# Nanobody variants against a Spo0A C-terminal domain-containing protein

The target is the sporulation initiation factor Spo0A C-terminal domain-containing protein from Anaerostipes caccae.

Target sequence: MIHINQLLNQTVSGTQHLDLSGKISKLLKQLGITPNLKGYLYLRQAIEIGVRDPSVFDGITKRLYPHIAEQNHTTSTSVERTIRHAIDTVWSKGNKELFWSITQTCTMERPTNSQFIIQLAEYFTEY

Starting nanobody, numbered sequentially along the chain: QVQLVESGGGLVQSGDSLRLSCTASGRTISTYLMGWYRQAPGKRRELVADIFDESSIYYADSVKGRFTISRDNTKDTVYLQMNSLKPEDTAVYYCNAYNIETEEEYWGKGTQVTVSS

Computed backbone of the complex, before any changes:
Amino acid sequence: MIHINQLLNQTVSGTQHLDLSGKISKLLKQLGITPNLKGYLYLRQAIEIGVRDPSVFDGITKRLYPHIAEQNHTTSTSVERTIRHAIDTVWSKGNKELFWSITQTCTMERPTNSQFIIQLAEYFTEY
Amino acid sequence: QVQLVESGGGLVQSGDSLRLSCTASGRTISTYLMGWYRQAPGKRRELVADIFDESSIYYADSVKGRFTISRDNTKDTVYLQMNSLKPEDTAVYYCNAYNIETEEEYWGKGTQVTVSS
């Protein structure tokens, strides 16, 4: 069964409404993160993991990034800097106002990687 | 192929300043995330600072307010201005060029910075 993950993805994606991964993907696109960039992939994984297991937020650098790096055959440094660039793109060219609207933040400042990931994970936990 | 050549390292006293330069050859680096890493003896290599453009700059907490990264794309050169140097800053400093889209990565051979007390 060399395609079990592919088969599972097909059955999950075939639901009558977007699953969690699909909802996260739609929001990242609405924020202005291009779907073909590695930053999009890493952010989707980070947010999804955080929704399913919020304890990873106790150690984003020591637990979350290494886990994503292992899944993608890369390094924690690459995960961090690629996510950071994707978030910078939202603040320079994307829809940062949408981020503030959906997370109910009071500050106009660019969030840290951790703040961005945690606040979006909380959003999907509540909705 | 990108080759990165660091310069500007040396021996200085605590409180002194140094300016490191890294010049790229073989390919323009204007589209790369450029960075400085350092490795002290017996320690892991750590990110010090990186820069994509003037709106995308990162500093490690240990160097914020003392170090400044900048780049000159017309010269394919990235700089690290290091002020208020401490003995803890003693390390080999490496230049890094990273393409965020392809994950293509290049390293310089490093330049030694030694800060005496």

All structures and binding outcomes described here are computational predictions, not measurements.

## CDR2 and the target helix around Arg84

The first variant, p.Phe52Asn, replaces a binder ring that rests against target His85. It scores far below the starting design and yields no reliable binding geometry. The small, polar amide probably cannot supply the broad surface that phenylalanine offers the histidine.

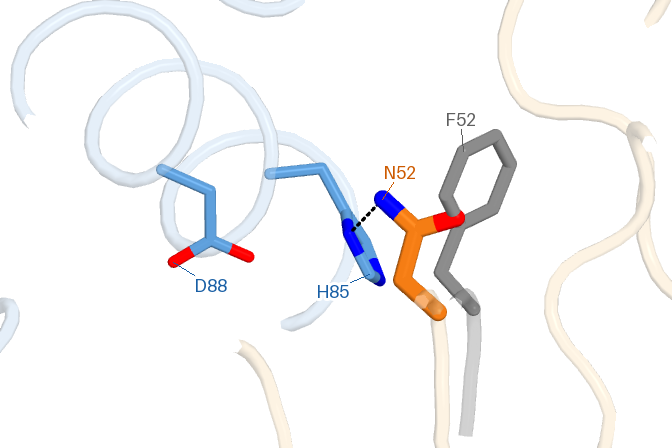
p.Phe52Asn near target His85 and Asp88, with the old side chain in gray, the new one in orange and target residues in blue. The close-ups each come from a single predicted structure, whose polar contacts are dashed; the text goes by what most predictions agree on, which may be fewer bonds.

Binder Asp50 forms a salt bridge with target Arg84, and p.Asp50Gly removes its side chain. The variant underperforms heavily in silico, and its placement on the target is uncertain. Losing the arginine's charged partner is the likely cause.

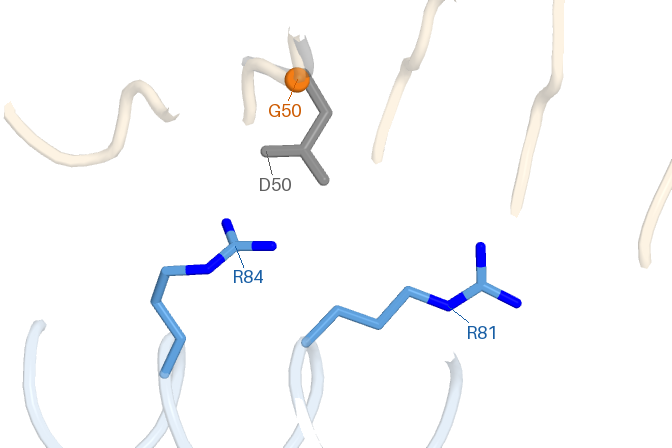
p.Asp50Gly overlaid on the earlier design's pose, with target Arg81 and Arg84.

The replacement p.Ser56Val alters a serine that lies against target Asp88 and hydrogen-bonds to it. The result is far below the starting design, again without a dependable model of the complex. Valine has no hydroxyl and would presumably leave the carboxylate facing a nonpolar group.

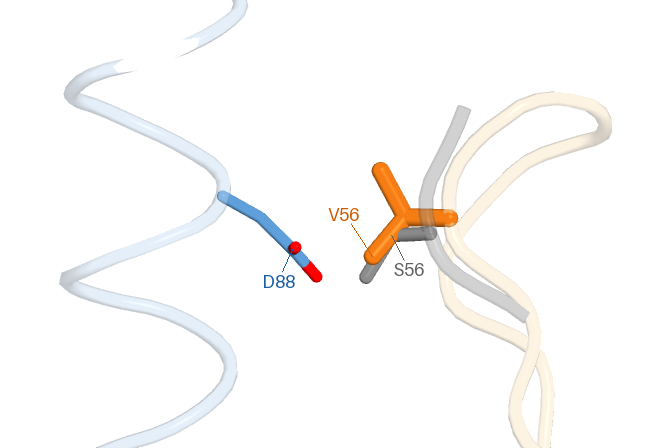
p.Ser56Val overlaid on the earlier design's pose, with target Asp88.

In p.Tyr58Asp, an acid takes the place of a ring that packs against target Arg84. This variant scores much lower, and no convincing bound arrangement emerges. Although aspartate complements arginine in charge, it may be too short to replace the contact made by a flat aromatic face.

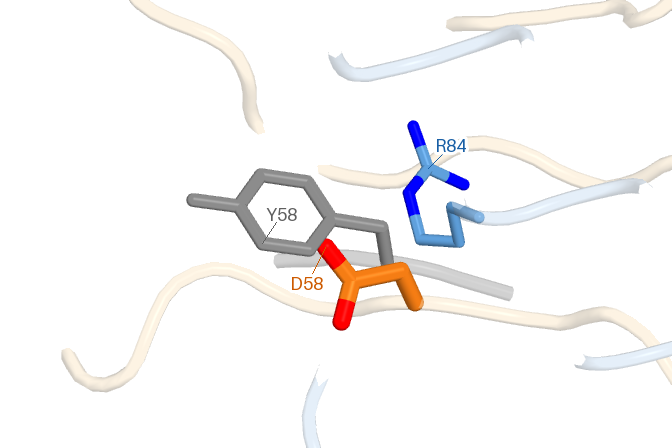
p.Tyr58Asp beside target Arg84.

## CDR3 along the same helix

Binder Tyr98 lies against target Ser78 and Arg81 and hydrogen-bonds to Thr82. Shortening it with p.Tyr98Ser gives a variant that underperforms by a wide margin and cannot be placed with confidence. Serine probably leaves too little nonpolar bulk to cover this stretch of helix.

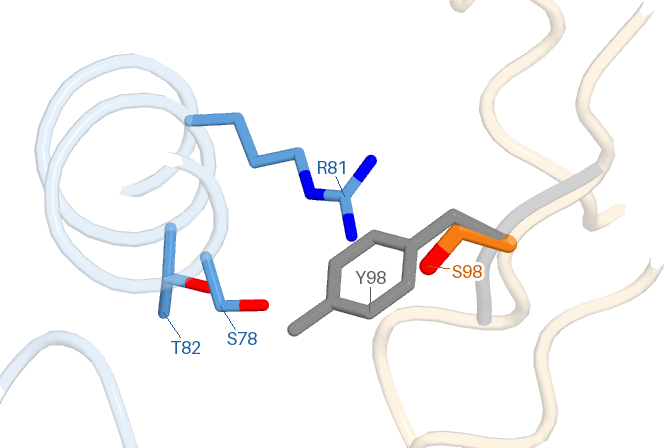
p.Tyr98Ser overlaid on the earlier design's pose, with target Ser78, Arg81 and Thr82.

The replacement p.Ile100Leu reshapes a side chain that contacts target Thr82 and His85. It outperforms the starting design in silico and becomes the working design. Leu100 keeps that packing and adds a backbone-to-backbone hydrogen bond with target Lys38, while binder Glu101 gains a hydrogen bond to target Asn36. Moving the branch point away from the main chain may let CDR3 settle closer to this target loop.

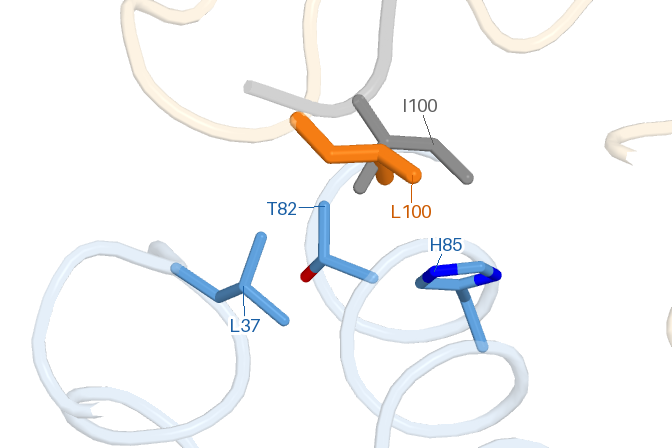
p.Ile100Leu with target Leu37, Thr82 and His85.

## The CDR2 turn and strand

Binder Glu54 has no persistent contact with the target. With p.Glu54Pro, the variant scores about level with the working design, and the replacement is not kept. Proline makes no lasting contact either, which suggests that this position contributes little to recognition.

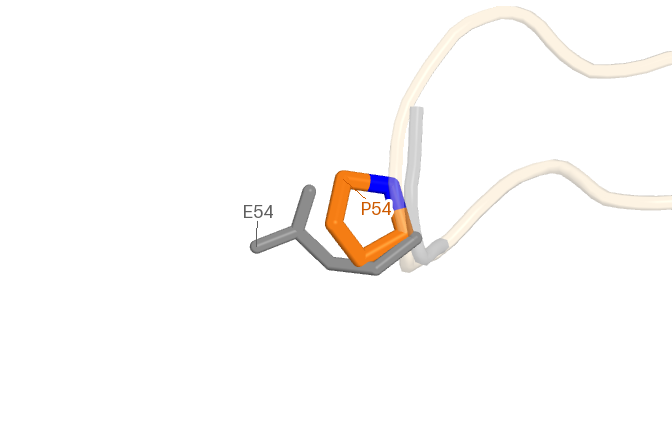
p.Glu54Pro, with no target residue close enough to be drawn.

Its neighbor Ser55 only grazes target Asp88 and Ser92, and p.Ser55Glu puts a longer, charged residue there. This variant falls far below the working design. Glu55 packs against Ser92, but binder Phe52 loses its contact with target His85. A new negative charge near Asp88 may push the loop out of position.

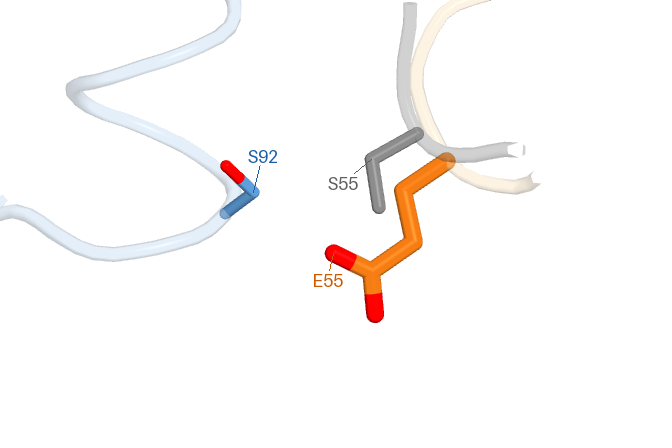
p.Ser55Glu beside target Ser92.

With p.Asp50Phe, a large ring replaces the salt-bridge partner of target Arg84. The variant underperforms severely in silico and has no trustworthy binding mode. Since both glycine and phenylalanine fare poorly, the carboxylate itself appears to matter, although the ring may also crowd the site.

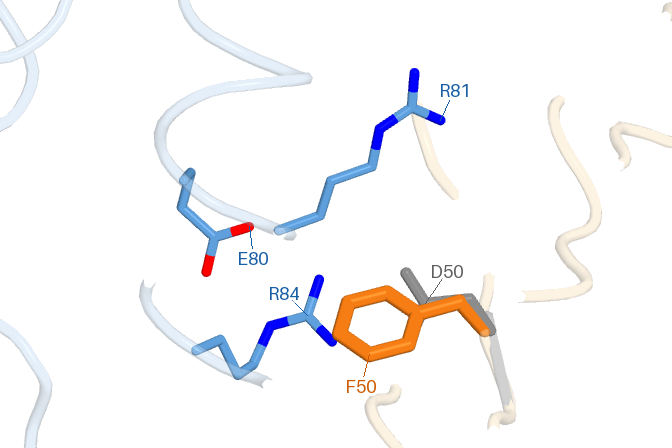
p.Asp50Phe overlaid on the earlier design's pose, with target Glu80, Arg81 and Arg84.

## The target loop at Asn36 and Leu37

In the working design, binder Glu101 packs against target Asn36 and Leu37 and hydrogen-bonds to Asn36. The variant p.Glu101Asp, which keeps the charge on a shorter side chain, scores below the working design. Asp101 merely brushes target Asn36, Leu37 and Lys38, and the backbone bond from binder Leu100 to Lys38 disappears. Glutamate's extra reach probably helps hold the two loops together.

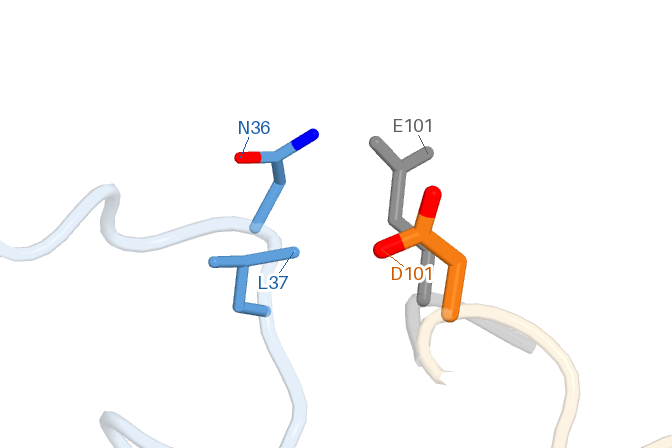
p.Glu101Asp with target Asn36 and Leu37.

## Around Arg81 and Arg84

The replacement p.Tyr98Glu introduces an acid where the binder's tyrosine rests on target Arg81. It scores far below the working design, leaving the bound geometry unresolved. As with serine, the likely problem is lost nonpolar packing, for which an opposite charge does not seem to compensate.

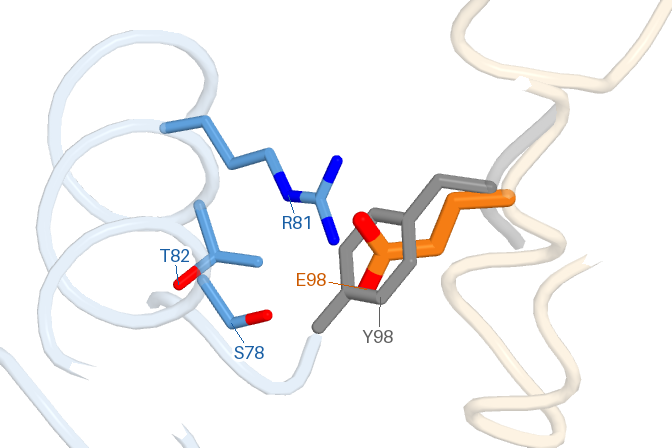
p.Tyr98Glu overlaid on the earlier design's pose, with target Ser78, Arg81 and Thr82.

In p.Tyr58Phe, the ring that contacts target Arg84 loses its hydroxyl. The variant performs comparably to the working design, which retains tyrosine. Phe58 still packs against the arginine, and binder Tyr98 regains its hydrogen bond to target Thr82. Together with the aspartate result, this suggests that the ring matters and its hydroxyl is dispensable.

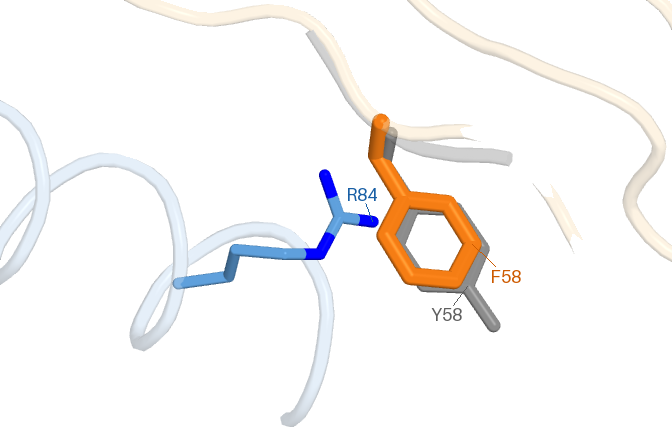
p.Tyr58Phe beside target Arg84.

Binder Asn96 hydrogen-bonds to target Arg81, and p.Asn96Leu substitutes a nonpolar side chain of similar size. The variant greatly underperforms in silico, with no credible placement on the target. Leucine cannot accept the hydrogen bond and probably deprives the arginine of a well-positioned polar partner.

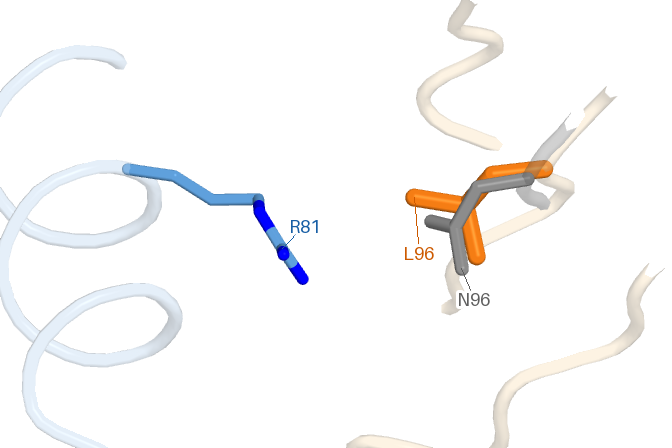
p.Asn96Leu beside target Arg81.

## CDR3 from Lys38 to Arg81

The replacement p.Glu103Gly removes a binder side chain that packs against target Lys38 and hydrogen-bonds to Tyr42. It scores above the working design and is carried forward alongside Leu100. Gly103 makes only marginal contact with Lys38, so the contacts do not explain the gain. Greater backbone freedom in CDR3 is one possibility.

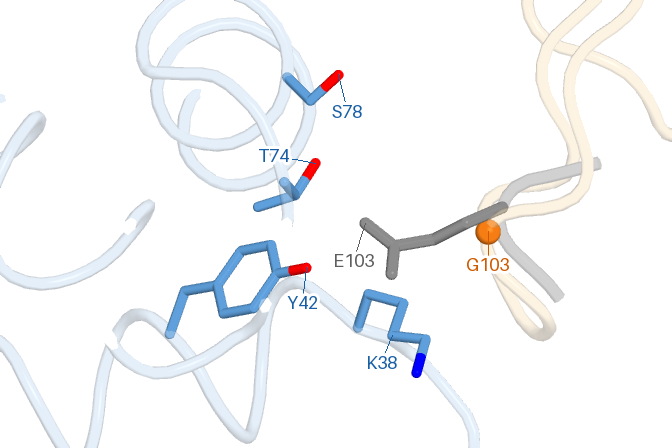
p.Glu103Gly with target Lys38, Tyr42, Thr74 and Ser78.

In p.Asn96Glu, a longer acid replaces the amide that hydrogen-bonds to target Arg81. This variant scores far below the updated working design. Glu96 does form a salt bridge with Arg81, and binder Tyr98 hydrogen-bonds to target Thr82, but framework Tyr37 loses its packing against target Thr77. Considered with the leucine result, this suggests that the site needs a compact polar residue and that extra length or charge disturbs the fit.

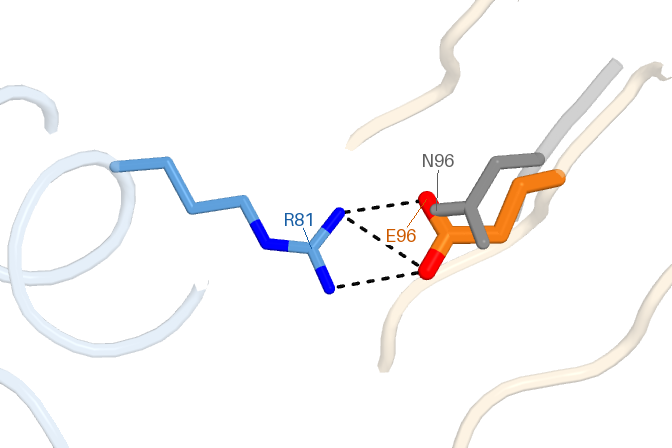
p.Asn96Glu beside target Arg81.

The replacement p.Tyr98Leu puts an aliphatic side chain where the binder's ring now packs against target Ser78 and Arg81. It outperforms the working design in silico and is retained. Leu98 preserves this packing, and binder Leu33 in CDR1 gains a backbone hydrogen bond to Arg81. Unlike serine and glutamate, leucine supplies a substantial nonpolar surface, and being smaller than tyrosine, it may let the arginine nestle closer to the binder.

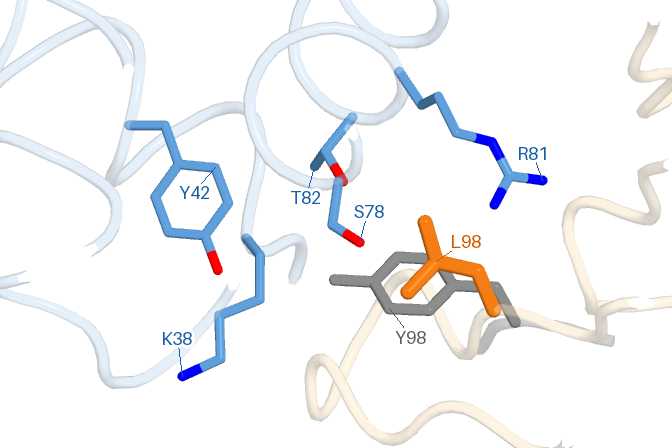
p.Tyr98Leu with target Lys38, Tyr42, Ser78, Arg81 and Thr82.

## The resulting complex

The best design carries p.Tyr98Leu + p.Ile100Leu + p.Glu103Gly, all in CDR3. It scores far above the starting design, and its interface is predicted with confidence.

Final sequence: QVQLVESGGGLVQSGDSLRLSCTASGRTISTYLMGWYRQAPGKRRELVADIFDESSIYYADSVKGRFTISRDNTKDTVYLQMNSLKPEDTAVYYCNALNLETGEEYWGKGTQVTVSS

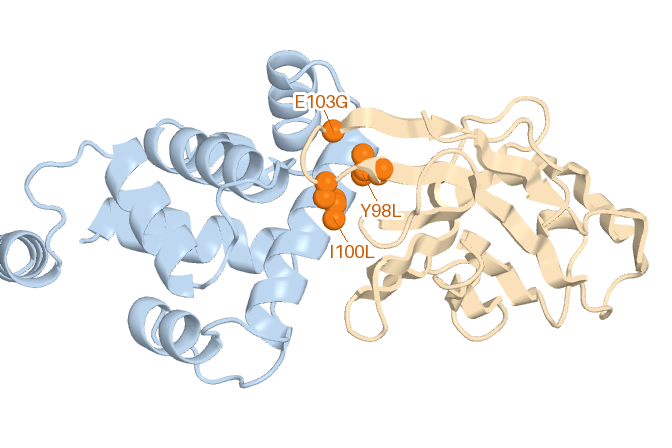
The whole final complex, with the target in pale blue, the binder in pale orange and the side chains that differ from the start as orange spheres.

## What the predictions favor against this target

The modelled interface centers on target Arg81, which the binder surrounds with polar partners and packing surfaces. Binder Asp50 forms salt bridges with both Arg81 and Arg84. Asn96, Tyr37 and the Leu33 backbone hydrogen-bond to Arg81, Glu105 pairs with its charge, and Leu47 and Leu98 pack against it. Of these, positions 33, 37, 47 and 105 are not varied, so their importance is inferred from the structure alone.

The predictions favor aspartate at binder position 50, a compact amide at 96 and a medium-sized hydrophobic residue at 98. In CDR2, they favor aromatic rings at 52 and 58, facing target His85 and Arg84, and a small hydroxyl side chain at 56, facing Asp88. Toward the target loop, they prefer leucine at 100 and the reach of glutamate at 101. Glycine is favored over glutamate at 103, while position 54 tolerates proline.

The main thing to avoid is adding acids simply because arginines are nearby: they score far lower at binder positions 58, 96 and 98. An acid at 55, close to target Asp88, is also disfavored. So are nonpolar substitutes for the polar contacts at 50, 56 and 96, and small polar residues in place of the packing side chains at 52 and 98.